# Side-chain swaps in a minibinder against lysozyme

The target is lysozyme from Pseudomonadota.

Target sequence: MGVGHTGSDVRKGQTITREQSQALLSADLARFEGAVNRLGGKMTQGQFDALVSFAFNLGIGALAKSTLLKKHQAGDYAGAAKEFARWNKAGGKVLAGLVKRRAAEAALYQA

Starting binder: MSKSEYRKVLKFLAEDILKDLGKSPSTIEEVKQYLNKIYKENPNLSDSEIFRIMMKILIKYRQ

The predicted pose of the binder on its target:
């Protein structure tokens, strides 16, 4: 009974080391960061963190198409910050958890 | 934003996102404890470094 801690990082027919797994996670994070950098241009660290969180949660495509990003790109940062709150529904209903998550992301954006 | 407020925001985001991903309460508590350990053991980490650590965890669990 010696089940190893091989995780979901194993590809079909292959095994990767813990170091290779960490490198893959770092590269995957860099992909989100790179997309946010390309879409958002110059921004504060708080703006960057908030947009990375948004893209991770809702997808890079959703961010790219959002009014939030349009306002950000136009330099309307106050307007962009308000746009986070619009993303608070699931199945047509406002969910308290999403209200709180969006408020947290807006707080990072405005930091 | 104070470092204390920032850390509260990150722990909330991690917990909320893991719940959304369908992770068990025990998994969520494990991640929260790991983040607390990182804060305690590395008091000089920048907010950016802590955010990146959190994001790597979330990426792992989303896959």
């Amino acid at each position: 009974m010696g089940v190893g801690h091989t995780g979901s990082d194993v590809r079909k027919g292959q095994t990767i080391t813990r170091e290779q797994s960490q490198a893959l996670l770092s590269a995957d994070l860099a992909r989100f960061e790179g997309a946010v950098n390309r879409l958002g241009g110059k921004m504060t660290q708080g703006q960057f963190d908030a947009l990375v969180s948004f893209a991770f949660n809702l997808g890079i495509g959703a961010l790219a198409k959002s009014t939030l990003l349009k306002k950000h790109q136009a330099g309307d940062y106050a307007g962009a910050a308000k746009e986070f709150a619009r993303w608070n529904k699931a199945g047509g209903k406002v969910l308290a958890g999403l209200v709180k998550r969006r408020a947290a992301e807006a707080a990072l954006y405005q930091a | 934003m104070s470092k204390s407020e920032y850390r509260k925001v990150l722990k909330f985001l991690a917990e909320d996102i893991l719940k959304d991903l369908g992770k068990s309460p025990s998994t969520i508590e494990e991640v929260k404890q790991y983040l607390n350990k990182i804060y305690k053991e590395n008091p000089n980490l920048s907010d950016s470094e802590i955010f990146r650590i959190m994001m790597k965890i979330l990426i792992k669990y989303r896959q």

Every structure and change in binding here is a computer prediction, with nothing measured in the lab.

## Glutamate in place of Asp20, leucine in place of Phe51

Q: Binder Asp20 forms a salt bridge with target Arg101, and binder Phe51 rests against target Asp49 and Val52. Would glutamate at 20 and leucine at 51 be a gain or a loss for binding?

A: A predicted loss, so the starting design remains the running best. The mutant cannot be placed reliably on the target, and neither swap can be blamed alone.

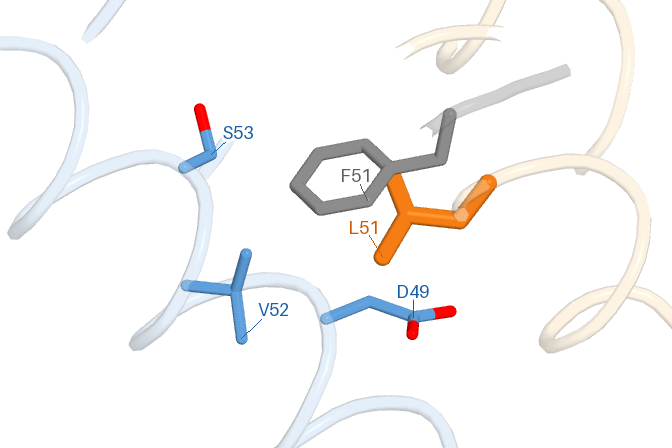
Leucine (orange) in place of binder Phe51 (gray), beside target Asp49, Val52 and Ser53 (blue). Here and below, any dashes link polar atoms that lie close in one sampled model; only those that persist from model to model count as bonds in the text.

## Leucine in place of Tyr6, threonine in place of Ser48

Q: Binder Tyr6 hydrogen-bonds to target Asp49 and touches target Leu108, while binder Ser48 meets target Gln45. Do leucine at 6 and threonine at 48 bring stronger binding?

A: No, predicted binding weakens, and the binder's position becomes uncertain. Leucine lacks tyrosine's hydrogen-bonding hydroxyl, a plausible cause, though threonine may contribute.

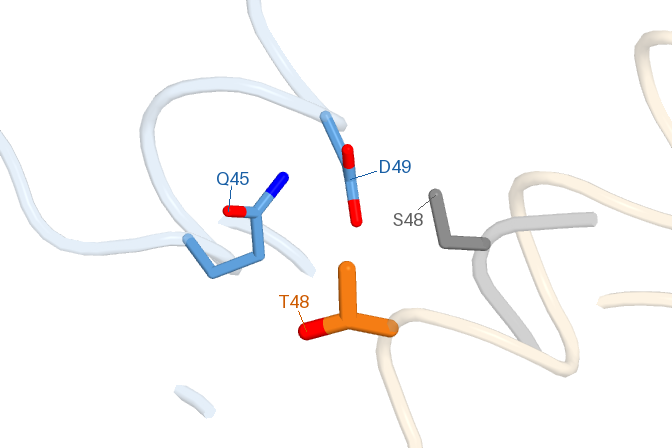
Threonine in place of binder Ser48, near target Gln45 and Asp49.

## Tyrosine in place of Met1

Q: Binder Met1, in the opening loop, lies against target Ala107 and Ala111. Does tyrosine here compromise binding?

A: Yes, modelled binding is compromised, and no dependable arrangement emerges. Flexible methionine may fit over these small alanines better than a rigid ring.

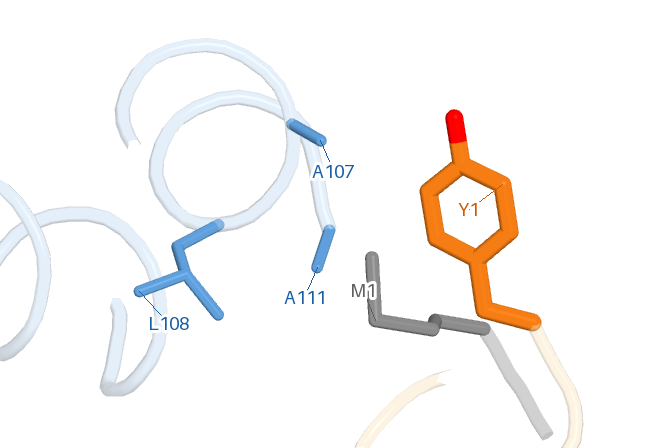
Tyrosine in place of binder Met1, overlaid on the earlier pose beside target Ala107, Leu108 and Ala111.

## Lysine in place of Ser4

Q: Binder Ser4, in helix 1, makes no lasting contact with the target. What is the net effect of lysine here?

A: Essentially none is predicted, so serine stays. Lysine finds no steady partner either, which probably explains the tie.

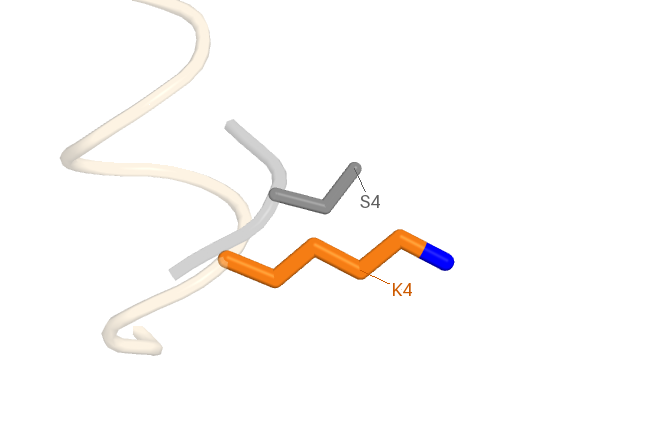
Lysine in place of binder Ser4, with no target residue close enough to draw.

## Leucine in place of Arg62

Q: Binder Arg62, in helix 3, leans on target Phe56 and hydrogen-bonds to its backbone. Would leucine be a gain or a loss?

A: A computed loss, with the docking left unsettled. Leucine offers a nonpolar surface, but its side chain cannot donate that hydrogen bond, which may be the cost.

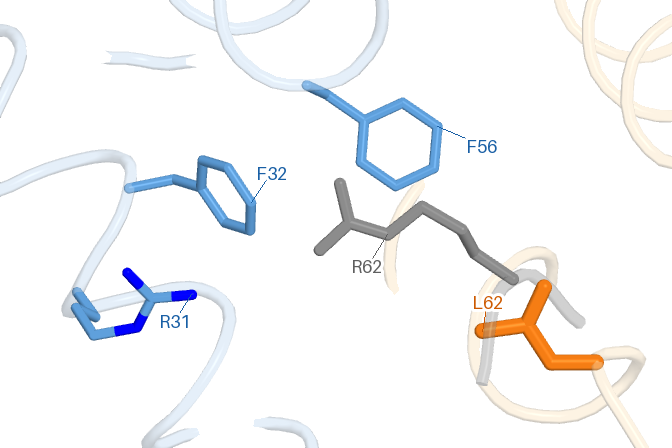
Leucine in place of binder Arg62, overlaid on the earlier pose beside target Arg31, Phe32 and Phe56.

## Valine in place of Leu13

Q: Binder Leu13 reaches from helix 1 to target Ala104. Does valine bring stronger binding than the running best has?

A: No, binding is expected to weaken, and the new contacts are uncertain. Valine is shorter and less comfortable in a helix, so reach or helix stability may suffer.

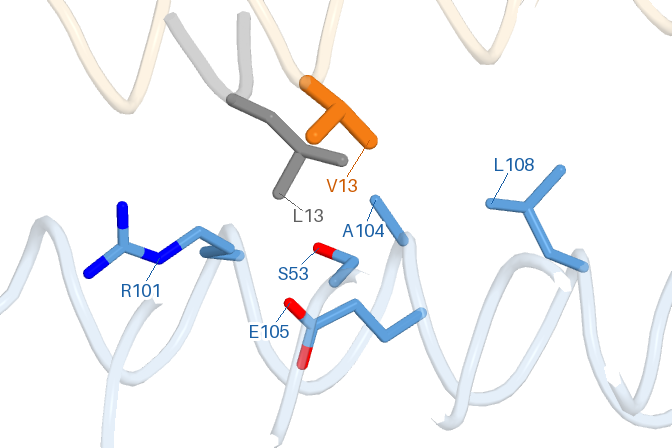
Valine in place of binder Leu13, near target Arg101, Ala104, Glu105 and Leu108.

## Valine in place of Met1, asparagine in place of Phe51

Q: Binder Met1 touches target Ala107 and Ala111, and binder Phe51 covers target Asp49 and Val52. Tell me, do valine at 1 and asparagine at 51 compromise binding?

A: Yes, predicted binding is severely compromised, with no trustworthy placement. Valine may fall short of the alanines, and polar asparagine may suit target Val52 poorly, but their effects cannot be separated.

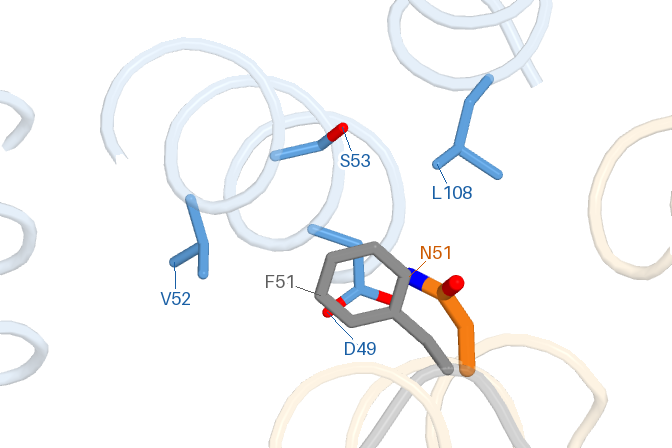
Asparagine in place of binder Phe51, near target Asp49, Val52, Ser53 and Leu108.

## Phenylalanine in place of Ile17, methionine in place of Ile59

Q: Binder Ile17, in helix 1, touches target Asn57 and Arg101. Binder Ile59, in helix 3, meets target Asp28, Leu29 and Phe56. What is the net effect of phenylalanine at 17 and methionine at 59?

A: A net gain in predicted binding, and this mutant becomes the running best. Binder Phe17 now lies against target Phe56, while binder Met59 keeps isoleucine's partners. Contact between aromatic rings may help, as may methionine's flexibility; neither swap is tested alone.

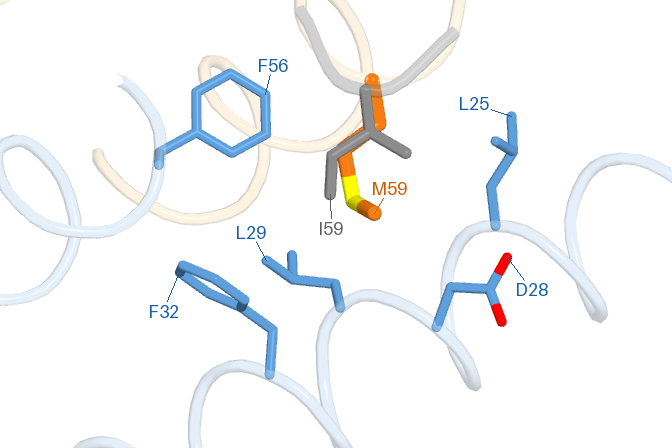
Methionine in place of binder Ile59, near target Asp28, Leu29 and Phe56.

## Valine in place of Phe51

Q: Binder Phe51, in helix 3, still rests on target Asp49 and Val52. Would valine be a gain or a loss?

A: Neither, by prediction, so phenylalanine stays. Valine keeps only target Asp49, but binder Tyr6 picks up target Gly46 and Ala111, and binder Leu13 reaches target Glu105. These contacts may compensate, and the ring appears dispensable in this design.

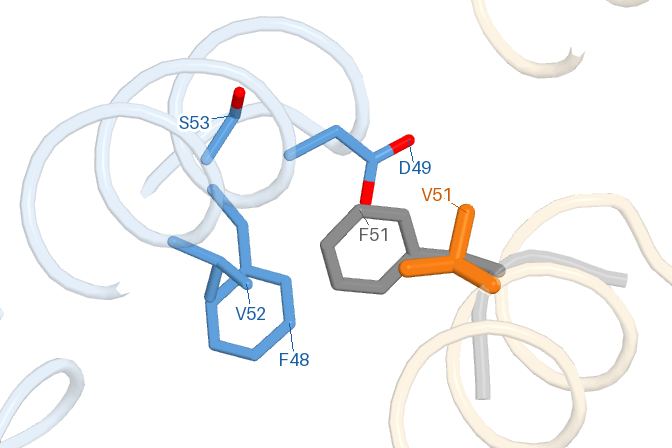
Valine in place of binder Phe51, near target Phe48, Asp49, Val52 and Ser53.

## Phenylalanine in place of Val9

Q: Binder Val9, in helix 1, nestles against target Ala104 and Leu108. Does phenylalanine bring stronger binding?

A: No, computed binding weakens sharply, and the complex has no reliable geometry. The large ring probably lacks room between the two helices.

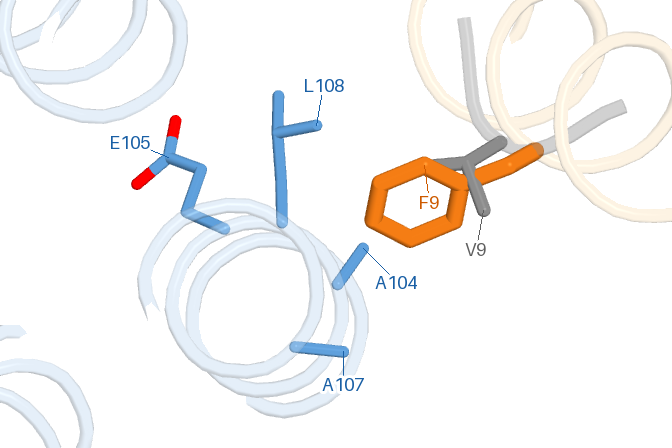
Phenylalanine in place of binder Val9, near target Ala104, Glu105, Ala107 and Leu108.

## Glutamate in place of Met1, alanine in place of Asp20

Q: Binder Met1 covers target Ala107 and Ala111, and binder Asp20 pairs with target Arg101. Do glutamate at 1 and alanine at 20 compromise binding?

A: Yes, predicted binding suffers greatly, leaving the placement in doubt. Glutamate brings charge to a nonpolar patch, and alanine cannot form a salt bridge; either or both could be responsible.

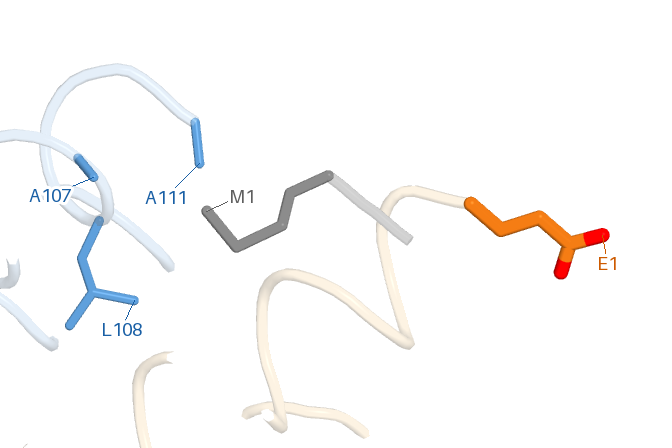
Glutamate in place of binder Met1, overlaid on the earlier pose beside target Ala107, Leu108 and Ala111.

## Arginine in place of Lys56

Q: Binder Lys56, in helix 3, touches and hydrogen-bonds to target Ser26. What is the net effect of arginine?

A: A net loss in modelled binding. Arginine only grazes target Ser26 and Leu29, and the hydrogen bond disappears. The charge is unchanged, so its broader tip probably fits less well.

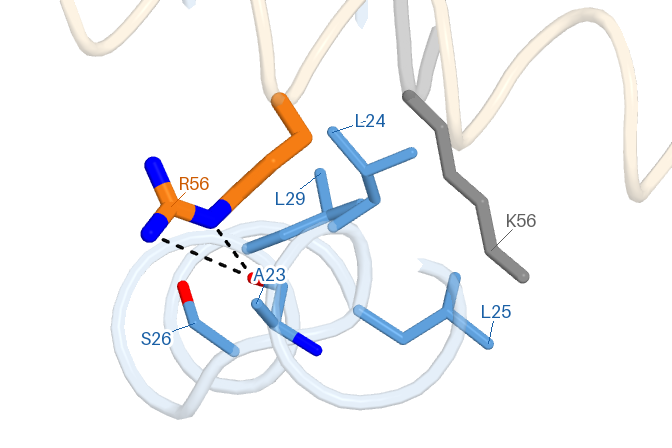
Arginine in place of binder Lys56, near target Leu25, Ser26 and Leu29.

## Alanine in place of Leu10

Q: In the running best, binder Leu10 in helix 1 touches target Leu108. Would alanine be a gain or a loss?

A: Neither is predicted, and leucine stays. Alanine makes no steady contact, and binder Lys56 loses its packing against target Ser26. Binder Phe51 now reaches target Leu108, perhaps making up the difference.

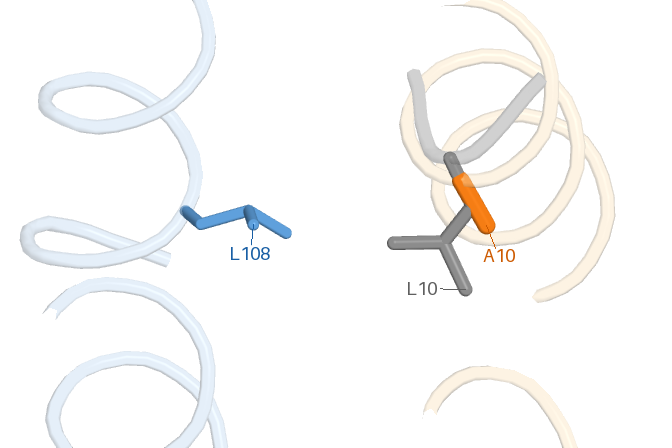
Alanine in place of binder Leu10, near target Leu108.

## Serine in place of Asp16

Q: Binder Asp16, in helix 1, lies against target Arg101, making a salt bridge and a backbone hydrogen bond. Does serine bring stronger binding?

A: Yes, far stronger binding is predicted, and the swap joins the running best. Serine keeps the backbone bond and trades the salt bridge for a hydrogen bond. Binder Phe17 gains target Asn57 and Arg101, and binder Lys56 gains target Leu29. A smaller polar side chain may let the surfaces settle closer together.

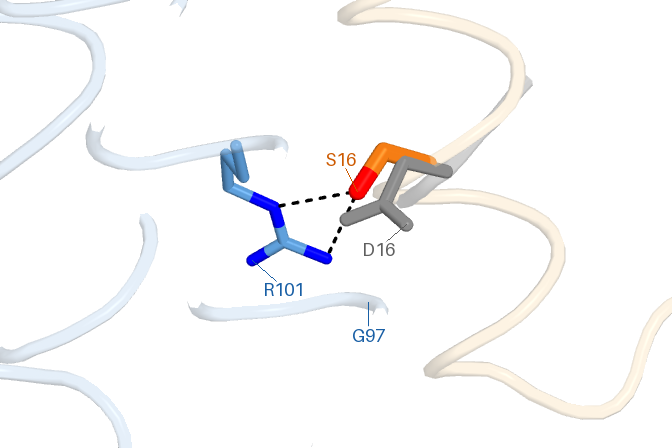
Serine in place of binder Asp16, near target Gly97 and Arg101.

## Asparagine in place of Phe51, isoleucine in place of Arg52

Q: Binder Phe51 meets target Asp49 and Val52. Binder Arg52 touches target Leu29 and Glu33, forming a salt bridge with the latter. Tell me, do asparagine at 51 and isoleucine at 52 compromise binding?

A: Yes, computed binding falls steeply, with no convincing docked structure. Both mutants with asparagine at 51 fare very poorly, suggesting that this position needs a nonpolar group, though each carries another swap.

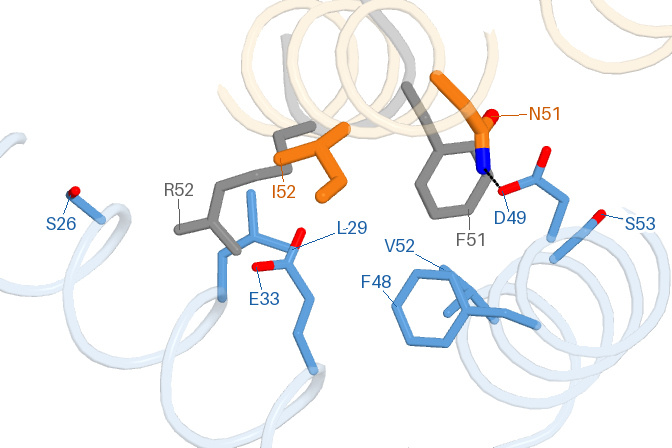
Asparagine and isoleucine in place of binder Phe51 and Arg52, near target Leu29, Glu33, Asp49 and Val52.

## Tryptophan in place of Phe12, aspartate in place of Ser16

Q: In helix 1, binder Phe12 rests on target Lys100 and Ala104, and binder Ser16 hydrogen-bonds to target Arg101. What is the net effect of tryptophan at 12 and aspartate at 16?

A: A large net loss in predicted binding. Tryptophan adds contact with target Arg101 and aspartate restores the salt bridge, but binder Lys56 loses target Leu29. Undoing the helpful serine swap probably accounts for much of the drop; tryptophan's share is unknown.

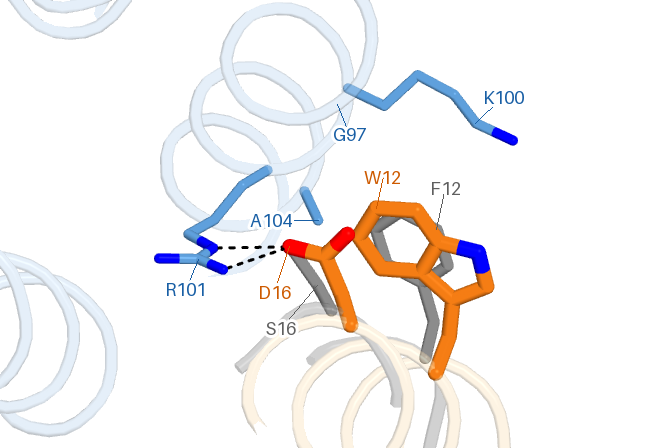
Tryptophan and aspartate in place of binder Phe12 and Ser16, near target Lys100, Arg101 and Ala104.

## Isoleucine in place of Gln63

Q: Binder Gln63, at the chain's end, just brushes target Leu25. Would isoleucine be a gain or a loss?

A: A predicted loss. Isoleucine skims target Met1, Gly2 and Leu25, and these faint contacts do not explain the result.

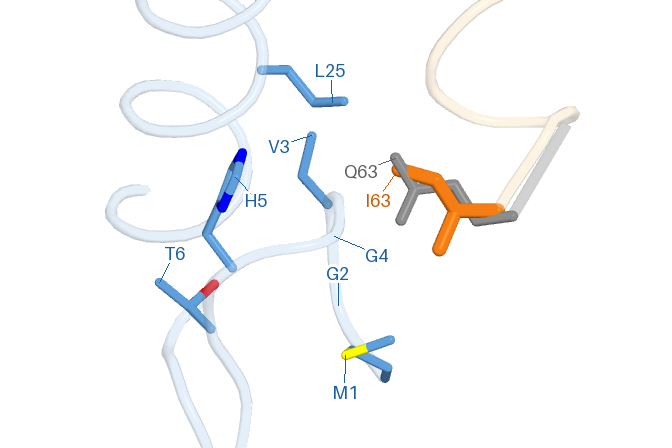
Isoleucine in place of binder Gln63, near target Met1, Gly2 and Leu25.

## Asparagine in place of Arg52

Q: Binder Arg52, in helix 3, lies against target Leu29 and Glu33 and pairs with the glutamate's charge. Does asparagine bring stronger binding?

A: Yes, stronger binding is predicted, and the swap is kept. Asparagine retains target Leu29 and gives up the salt bridge. Perhaps that pairing does not repay the cost of immobilizing a long side chain, but the contacts alone do not explain the gain.

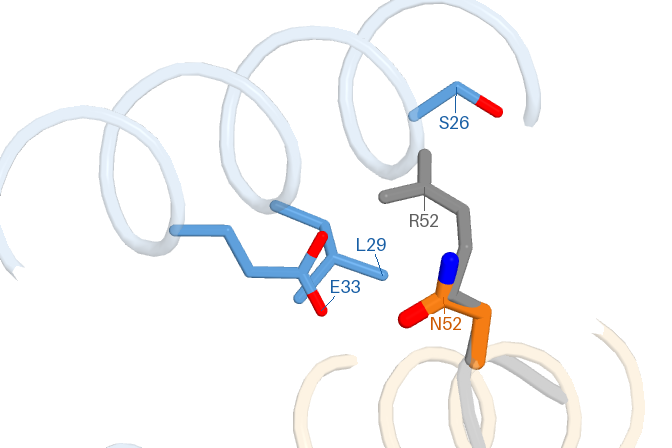
Asparagine in place of binder Arg52, near target Ser26, Leu29 and Glu33.

## What this lysozyme wants from a binder

The overall best design: MSKSEYRKVLKFLAESFLKDLGKSPSTIEEVKQYLNKIYKENPNLSDSEIFNIMMKILMKYRQ

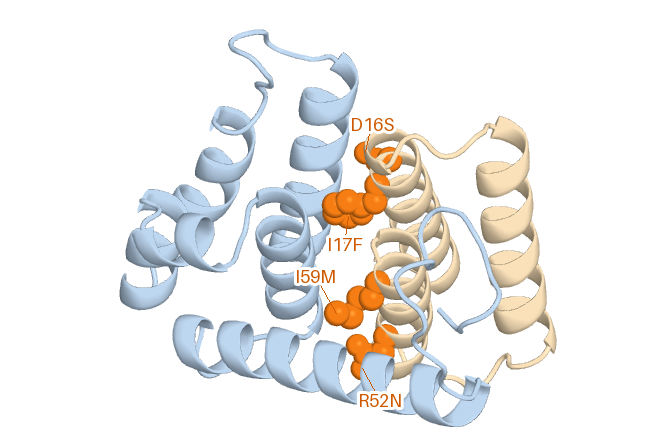
The whole complex, with the target pale blue, the binder pale orange and the side chains that differ from the start as orange spheres.

This binder carries Ser16, Phe17, Asn52 and Met59. Its interface is confidently modelled, and it is predicted to bind far better than the starting design.

Along binder helix 1, the predictions favor nonpolar side chains facing target Ala104 and Leu108, including compact Val9 and aromatic Phe12. They also favor keeping binder Leu13, flexible Met1 in the preceding loop, and probably Tyr6 with its hydrogen bond to target Asp49. Target Arg101 is best met by small, polar binder Ser16, with binder Asp20 supplying the salt bridge.

Target Phe56 is the hydrophobic hub, surrounded by binder Phe17, Met55, Leu58 and Met59. Along helix 3, the predictions favor a nonpolar residue at 51, asparagine over arginine at 52, and the hydrogen bonds from binder Lys56 to target Ser26 and from binder Arg62 to the backbone of target Phe56.

They disfavor rings at binder positions 1 and 9, valine at 13, aspartate at 16, arginine at 56, leucine at 62, isoleucine at 63 and, less certainly, asparagine at 51. They also warn against keeping a salt bridge for its own sake: at both 16 and 52, a smaller, neutral, polar side chain gives stronger predicted binding.